Engineer: The target is the Legionella UPF0235 protein NCTC11991_03287: MIYLYPWYKQKDNGLILSLLIQPGAKCNQVVGAVGEELKIKIAAPSIEDKANMELVRYLSVLFKVPKSQIKIKRGLKSRHKIIEVIGCGVDALQWCKIKE

The starting antibody Fv is: VH: QVQLVESGGGVVRPGRSLRLSCAASGFDFSFKNMNWVRQAPGKGLEWVAYINSGGNTKYYRDSVKGRFTISRDDSKNTLYLQMNSLRTEDTAVYYCARFSWVSVGGNEYLQTIDVWGLGTTVTVSS VL: DIVMTQSPLSLSVTPGEPASISCRSSQSLLHEKGNNLLDWYLQKPGHSPQLLIYLASNRASGVPDRFSGSGSGTEYTLKISRVEAEDVGVYYCMQLLKTPLTFGQGTKLEIK

Structure prediction before any mutation:
Amino acid sequence: MIYLYPWYKQKDNGLILSLLIQPGAKCNQVVGAVGEELKIKIAAPSIEDKANMELVRYLSVLFKVPKSQIKIKRGLKSRHKIIEVIGCGVDALQWCKIKE
Amino acid sequence: QVQLVESGGGVVRPGRSLRLSCAASGFDFSFKNMNWVRQAPGKGLEWVAYINSGGNTKYYRDSVKGRFTISRDDSKNTLYLQMNSLRTEDTAVYYCARFSWVSVGGNEYLQTIDVWGLGTTVTVSS
Amino acid sequence: DIVMTQSPLSLSVTPGEPASISCRSSQSLLHEKGNNLLDWYLQKPGHSPQLLIYLASNRASGVPDRFSGSGSGTEYTLKISRVEAEDVGVYYCMQLLKTPLTFGQGTKLEIK
């Protein structure tokens, strides 16, 4: 069976991510999987609008796509978020060394 | 409570079609890879089909390839098996079965089938 | 296809006695990362299968510690240290290395 991560799924036109967000960090950091979510520290206050904006910016950097291609699908006011990254495939996850 | 409940089984003649449904509850179905497994009367377990969480990767056992189609509707938390051109050898109890992720250390994961449905009976008889 | 062969196919055990079921695969189930891609299931009479052991040796949640799994490569063993009446049913091994996923023939466990 393929070695994959529980926190993403591949769609025809992008990826869907299941994230656990920790705001108020000194720097943005991909921490690793926690349960079936990917934990990410965000360098922005725990005020949800600011943390969400910084999350989108950080994911834009990681995936090398414009911020407009990153959408918070669920959990806008929650640390548990479902994110869509449009216009990329599994190759865009190379920064976490995904195995097949 | 995690649960899988199949429906849509019945008695049909060879060459006919049936559509099985599997209703999922108590977990995030949209991130789970799913299977159909069948068991002929008095026989062992036989894997039938697989679909990934994205719905875009599907595998079938050779004997059903081209006749059966696995699909999913995440908005309804439901897995499907469309069975066309049914044969007597397709007679079985059909289970839907959930893959779940297990950690194997070093931020690596594998999958195992940890939850099985109740089963629905398909009888193909002339 | 990977062929899974179980032995014995039927086992009659006195309550409180140990039981052992073997499973052989036609090719190694050892993944290059060191995991053995073999699960064990119990199907009690009239019920759906339930996971007992995953990845050869790990007990699933809620499975009593009298159940243990071992083995590597092409040979795997499920042991029950003291059989109880509730352990009656058919035991299946299943390989997870390649599609089609394949099961052993099953081992029927009965109480003497």
């Amino acid at each position: 069976m393929i070695y994959l991560y529980p926190w993403y799924k591949q769609k025809d036109n992008g990826l869907i991510l299941s994230l656990l967000i920790q705001p108020g960090a000194k720097c943005n950091q991909v921490v690793g999987a926690v349960g079936e979510e990917l934990k990410i520290k965000i360098a922005a206050p725990s005020i949800e609008d600011k943390a969400n904006m910084e999350l989108v910016r950080y994911l834009s950097v990681l995936f090398k796509v414009p911020k407009s291609q990153i959408k918070i699908k669920r959990g806008l006011k929650s640390r548990h978020k479902i994110i869509e990254v449009i216009g990329c495939g599994v190759d865009a996850l190379q920064w976490c060394k995904i195995k097949e | 409570q995690v649960q899988l409940v199949e429906s849509g089984g019945g008695v049909v003649r060879p060459g006919r079609s049936l559509r099985l449904s599997c209703a999922a509850s108590g977990f995030d179905f949209s991130f789970k890879n799913m299977n159909w497994v069948r068991q002929a009367p008095g026989k062992g377990l036989e894997w039938v089909a697989y679909i990934n969480s994205g719905g875009n990767t599907k595998y079938y056992r050779d004997s059903v390839k081209g006749r059966f189609t696995i699909s999913r509707d995440d908005s309804k938390n439901t897995l499907y098996l469309q069975m066309n051109s049914l044969r007597t050898e397709d007679t079985a109890v059909y289970y839907c079965a959930r893959f779940s992720w297990v950690s194997v250390g070093g931020n690596e994961y594998l999958q195992t089938i940890d939850v099985w449905g109740l089963g629905t009976t398909v009888t193909v008889s002339s | 296809d990977i062929v899974m062969t179980q032995s014995p196919l039927s086992l009659s055990v006195t309550p409180g006695e140990p039981a052992s079921i073997s499973c052989r695969s036609s090719q190694s189930l050892l993944h290059e990362k060191g995991n053995n891609l073999l699960d064990w299931y119990l199907q009690k009479p009239g019920h759906s299968p339930q996971l007992l052991i995953y990845l050869a040796s790990n007990r699933a949640s809620g499975v009593p510690d009298r159940f243990s799994g071992s083995g590597s490569g092409t040979e795997y063993t499920l042991k029950i240290s003291r059989v109880e009446a509730e352990d009656v049913g058919v035991y299946y091994c299943m390989q997870l290395l390649k599609t089609p996923l394949t099961f052993g023939q099953g081992t029927k466990l009965e109480i003497k």

Where do they meet?

Analyst: Every structure and outcome here is a model's prediction, not an experimental finding. Numbering is sequential along each chain; H: and L: mark the heavy and light chains, and target residues have no prefix.

The site centres on the target's N-terminal stretch. H:F31 lies against W7, Y8, K9, I16, S18 and I82, while H:W101 covers L4, Y5 and P6. CDR-L1 gathers around Y3, and salt bridges join H:K32 to E36 and H:D74 to K9. Each mutant is compared with the parent, the best design so far.

Engineer: In the model, does H:S30M/H:Y109S/H:Q111Y tighten or loosen the complex?

Analyst: It loosens the modelled complex greatly. No reliable pose emerges, so explanations are inferences from the parent. There H:Y109 rests against P6 and A33, a surface that little serine probably cannot cover.

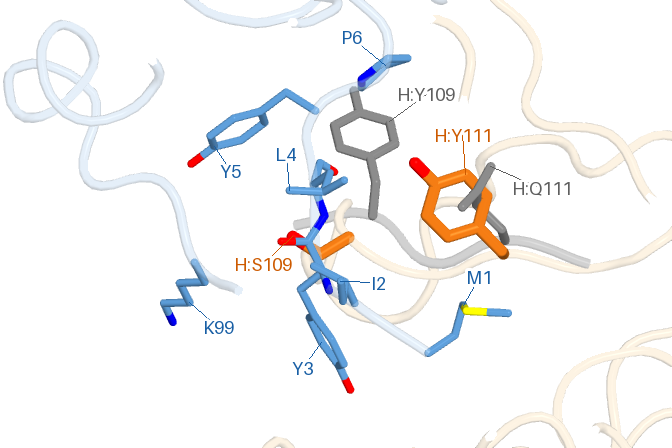
H:Y109S/H:Q111Y overlaid on the parent's pose near M1 and P6, with old side chains gray, new ones orange and target residues blue. Each close-up shows one of several predicted models, with close polar atoms joined by dashes; the text goes by what most predictions agree on, which may be fewer bonds.

Engineer: How would you categorise H:S30E/L:L37E/L:L96N?

Analyst: As strongly affinity-reducing in the prediction, with no dependable placement. The parent's H:S30 hydrogen-bonds to K9 through its backbone, and neither leucine steadily touches the target, so the contacts don't explain the loss.

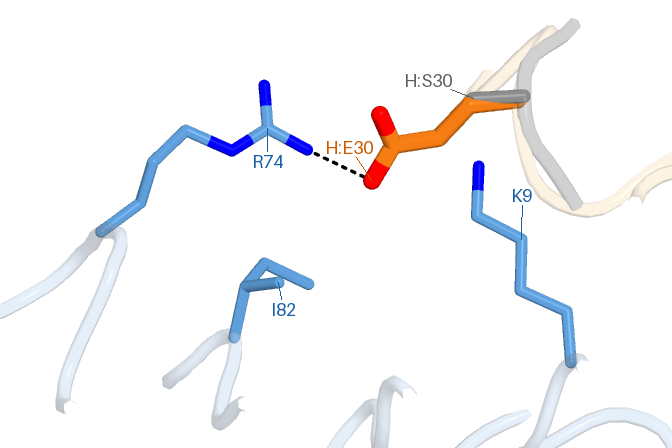
H:S30E beside target K9, R74 and I82.

Engineer: What happens to binding with H:F31L/L:L97N?

Analyst: Predicted binding gets much weaker, and the pose is uncertain. L:L97 has no lasting contact, which casts suspicion on H:F31L. Leucine stays hydrophobic but lacks the flat ring that spans the patch around W7 and I16.

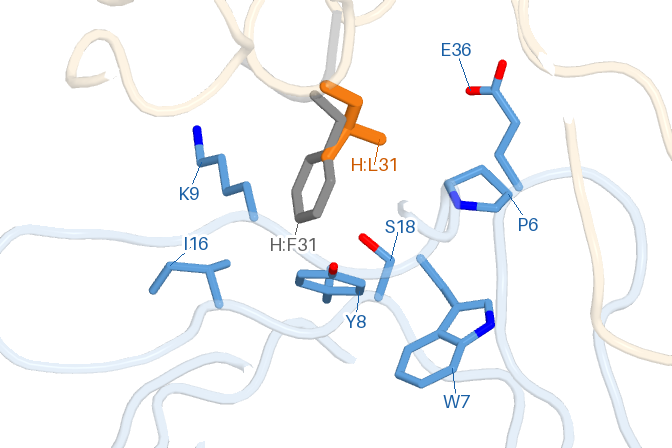
H:F31L among target W7, Y8, K9 and I16.

Engineer: Would you expect H:S30I/H:W101R/L:N35M to destabilise the complex?

Analyst: Yes, likely severely, and no clear pose remains. Arginine puts a charge where tryptophan covers L4, Y5 and P6, while methionine cannot reproduce the hydrogen bond from L:N35 to Y3. Either could hurt.

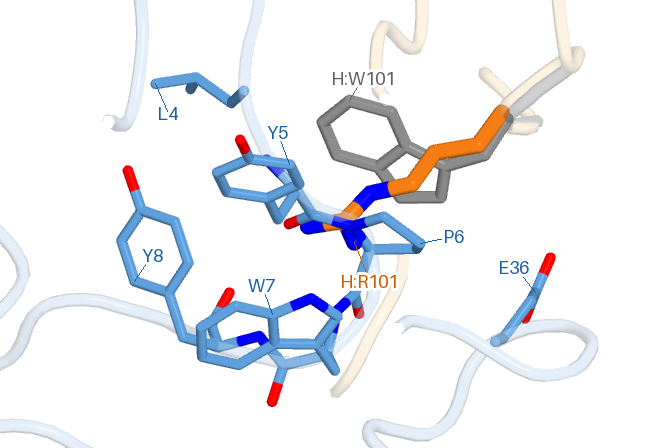
H:W101R overlaid on the parent's pose near target L4, Y5 and P6.

Engineer: Does H:F31D/H:N56F/H:E108Y tighten or loosen things?

Analyst: The computed complex is far looser, its geometry unresolved. H:N56 and H:E108 only graze the target, so the likelier cost is a carboxylate in the largely nonpolar patch that H:F31 occupies.

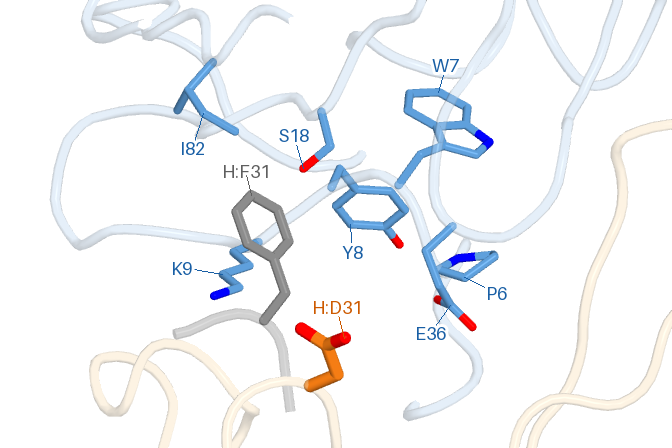
H:F31D among target W7, Y8, K9 and I82.

Engineer: Which category fits H:F31W/H:E108D/H:Y109F?

Analyst: Affinity-enhancing, by prediction, and it becomes the parent. The larger H:W31 reaches L17 and gives up I82, H:F109 holds P6 and A33 without a hydroxyl, and H:D108 makes no steady contact. Better aromatic fit may outweigh losing the H:D74 salt bridge and the L:H31 contacts with Y3, though no change is isolated.

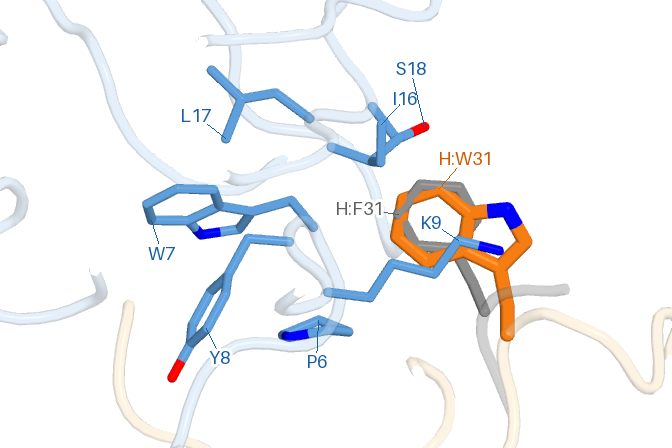
H:F31W among target W7, I16, L17 and S18.

Engineer: What if we go with H:S103R/H:D114E?

Analyst: Predicted binding improves, and both changes carry forward. Neither CDR-H3 position steadily engages the target beforehand. Now H:R103 hydrogen-bonds to the A33 backbone while H:E114 remains unengaged, so arginine's reach is the plausible reason.

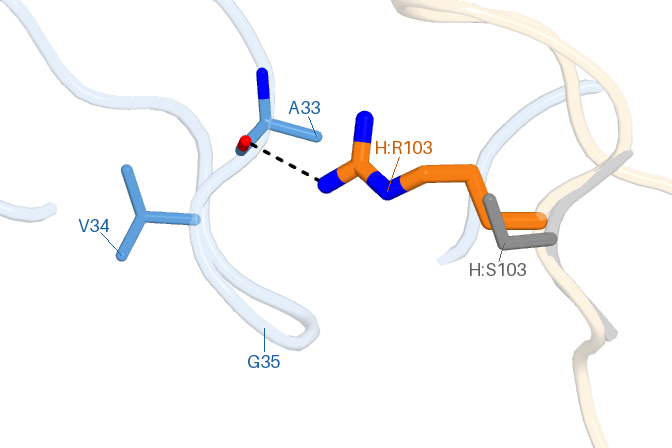
H:S103R beside target A33, V34 and G35.

Engineer: Would H:S53R/H:D108L/L:L96K destabilise the complex?

Analyst: No, it is likely stabilised, and this is the new parent. H:R53 keeps serine's contact with K9 and adds hydrogen bonds to the Y5 and Y8 backbone, a good use of arginine's several donors. H:L108 settles against Y3 and E100, and L:K96 brushes I2. The pose also shifts: H:L110 gains I2 and Y3, while H:N52 and H:W101 leave Y3. The credit may therefore be shared.

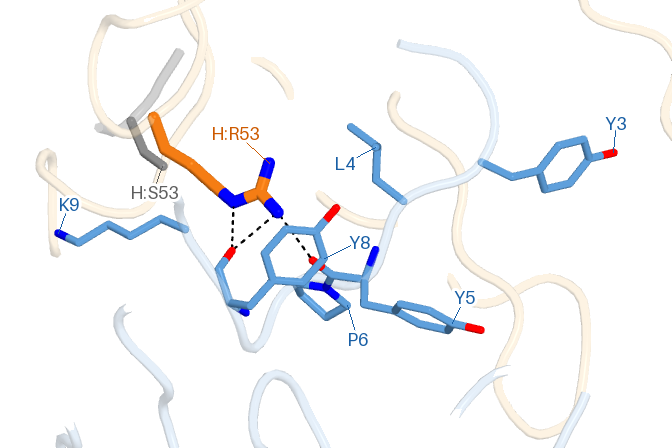
H:S53R beside target Y5, Y8 and K9.

Engineer: Is the complex tighter or looser with H:F109L/H:L110W?

Analyst: Far looser in the model. H:L109 retains P6 but loses A33 and the backbone hydrogen bond with L4, and H:R103 and H:N107 lose their bonds to A33. The ring at H:109 may brace the loop, although bulky H:W110, still against I2 and Y3, could also disturb it.

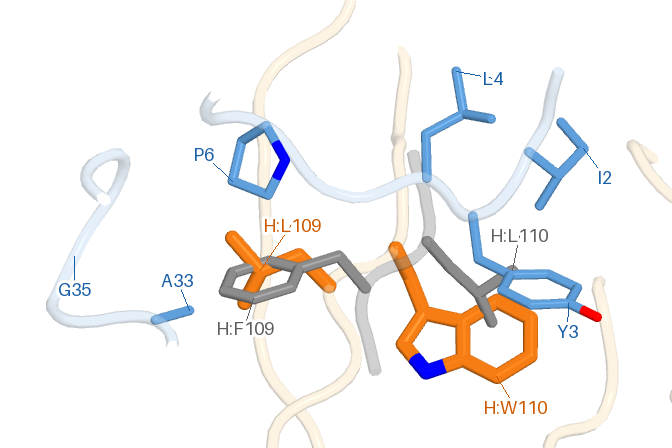
H:F109L/H:L110W near target I2, Y3, P6 and A33.

Engineer: How do you classify H:S30W/H:R53W/H:Q111L?

Analyst: As sharply reducing predicted affinity, with no trustworthy pose. Tryptophan cannot replicate arginine's bonds to both Y5 and Y8, and two large rings may crowd K9.

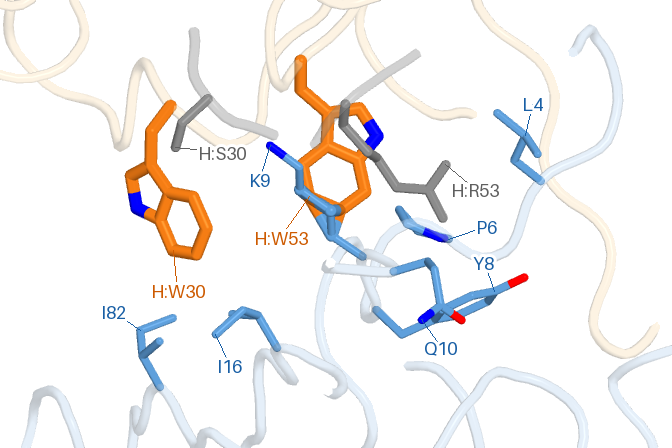
H:S30W/H:R53W near target Y8, K9 and I16.

Engineer: What does H:S30W/H:W101N/H:L110R do to binding?

Analyst: It is predicted to get much weaker, and the placement is unclear. The mutant removes a hydroxyl bonded to K9 and puts polar groups where hydrophobic ones cover I2 through P6. Both are plausible costs.

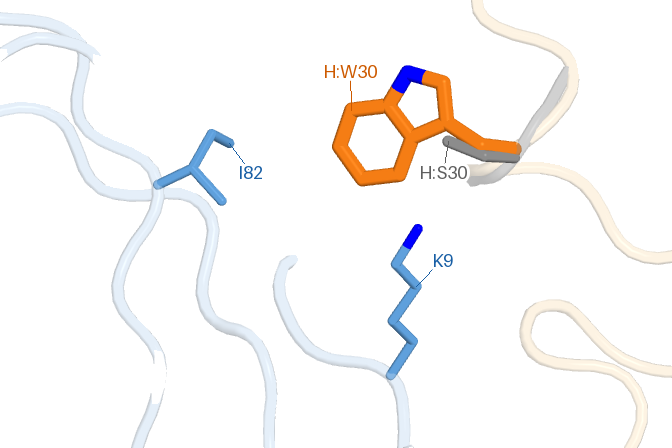
H:S30W overlaid on the parent's pose near target K9 and I82.

Engineer: Do you expect H:S30D/H:L108I/L:K96Q to be destabilising?

Analyst: No, stability likely stays about the same, and the parent stands. H:D30 forms a salt bridge with K9, and L:Q96 meets M1. However, H:I108 loses E100, and the hydrogen bonds from H:F109 to L4 and L:N35 to Y3 disappear. Gains and losses may cancel.

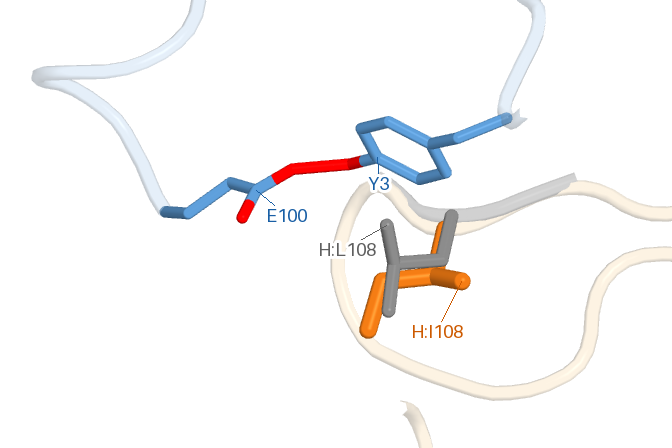
H:L108I beside target Y3 and E100.

Engineer: Does H:W31I/L:K33G tighten or loosen the complex?

Analyst: It loosens the predicted complex drastically, leaving no settled pose. Isoleucine probably cannot fill tryptophan's broad footprint, and glycine removes a side chain that lies against Y3.

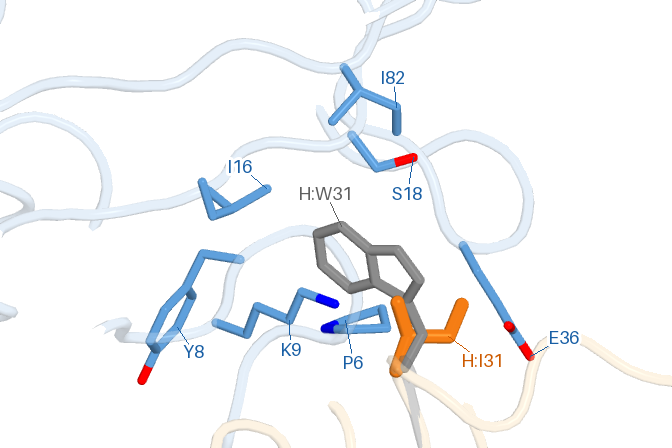
H:W31I among target Y8, K9, I16 and S18.

Engineer: Where does H:R53S/H:N107G/H:F109Y fall on affinity?

Analyst: It is predicted to reduce it, so the parent stays. H:S53 still touches K9 but loses the bonds to Y5 and Y8, and H:G107 loses the bond to A33. H:Y109 gains a hydrogen bond to the G35 backbone but drops the one to L4. Serine's short reach may be part of the cost.

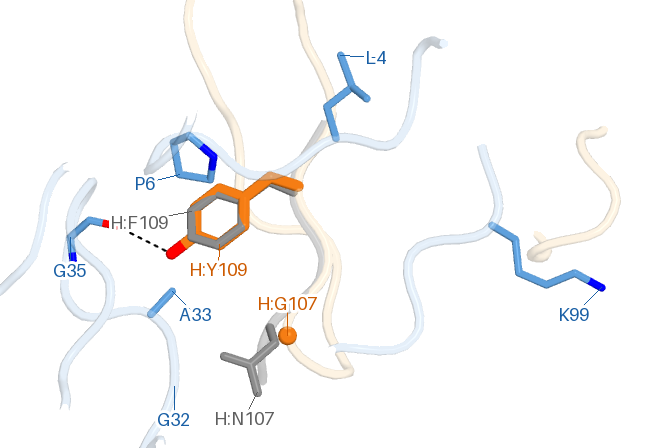
H:N107G/H:F109Y near target L4, A33 and G35.

Engineer: What happens with H:W101Y/H:N107G?

Analyst: Little; modelled binding is roughly unchanged, and the parent is kept. Tyrosine holds L4, P6 and E36, while H:L108 picks up Y5. Another aromatic thus seems acceptable at H:101, and the H:N107 bond to A33 looks dispensable here.

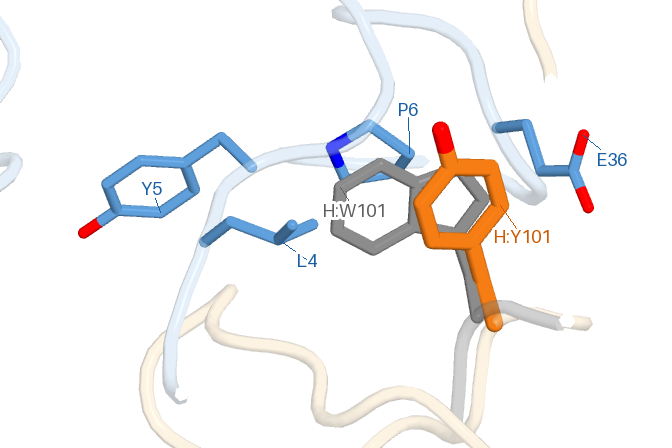
H:W101Y beside target L4, Y5, P6 and E36.

Engineer: Should H:S30D/L:L97V destabilise the complex?

Analyst: No, expected stability is about the same, so neither change is adopted. Aspartate keeps the backbone bond to K9 and trades serine's side-chain bond for a salt bridge, perhaps an even exchange given the cost of desolvating charges. L:V97 grazes I2, as leucine does.

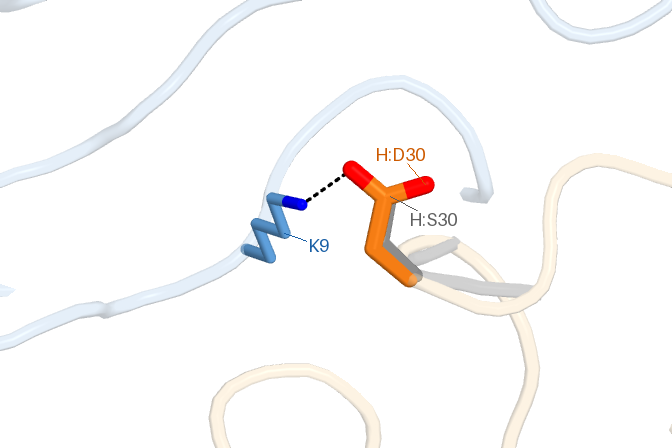
H:S30D beside target K9.

Engineer: And H:R53K/H:L110K/H:Q111P, tighter or looser?

Analyst: Much looser, as computed. H:K53 still bonds to the target backbone, now at P6 as well as Y5 and Y8, but H:K110 abandons I2 and Y3. H:P111 reaches I2, yet proline may constrain the loop. Extra hydrogen bonds apparently don't compensate for the lost hydrophobic contact.

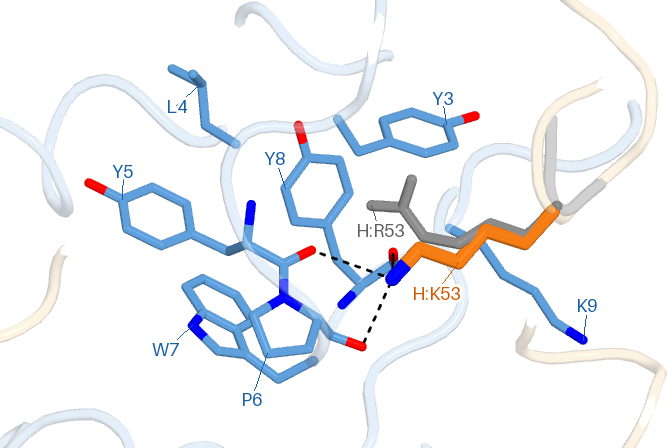
H:R53K along target Y3 through K9.

Engineer: Which design comes out best?

Analyst: The one carrying H:F31W/H:S53R/H:S103R/H:E108L/H:Y109F/H:D114E/L:L96K, predicted to bind far better than the start: VH: QVQLVESGGGVVRPGRSLRLSCAASGFDFSWKNMNWVRQAPGKGLEWVAYINRGGNTKYYRDSVKGRFTISRDDSKNTLYLQMNSLRTEDTAVYYCARFSWVRVGGNLFLQTIEVWGLGTTVTVSS VL: DIVMTQSPLSLSVTPGEPASISCRSSQSLLHEKGNNLLDWYLQKPGHSPQLLIYLASNRASGVPDRFSGSGSGTEYTLKISRVEAEDVGVYYCMQKLKTPLTFGQGTKLEIK

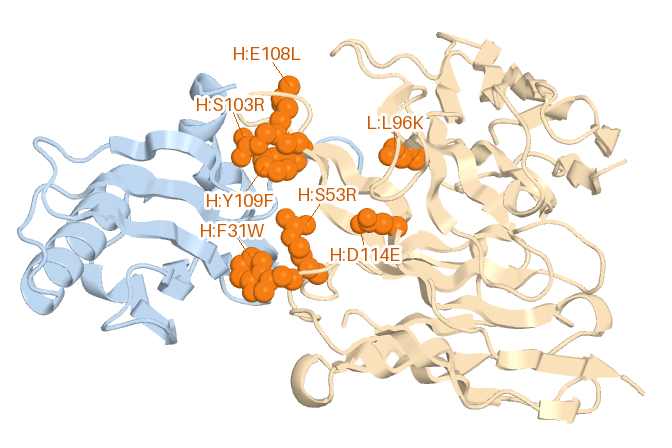
The final complex, target pale blue and binder pale orange, with changed side chains as orange spheres.

Engineer: So what does this target want from a binder?

Analyst: The predictions favour aromatic and hydrophobic cover along its N-terminal stretch. That means tryptophan at H:31 against W7 to K9 and I16 to S18, tryptophan or tyrosine at H:101 over L4 and P6, and phenylalanine at H:109 against P6 and A33. Leucines at H:108 and H:110 join CDR-L1 around Y3. They also favour long hydrogen-bond donors that reach the target backbone, with arginine at H:53 for Y5 and Y8 and at H:103 for A33. Beside K9, H:30 suits a short polar residue, serine or aspartate.

The predictions argue against nonaromatic residues at H:31, H:101 and H:109, larger ones at H:30, and positive charge or extra bulk at H:110. Because every mutant combines changes, each of these preferences remains an inference.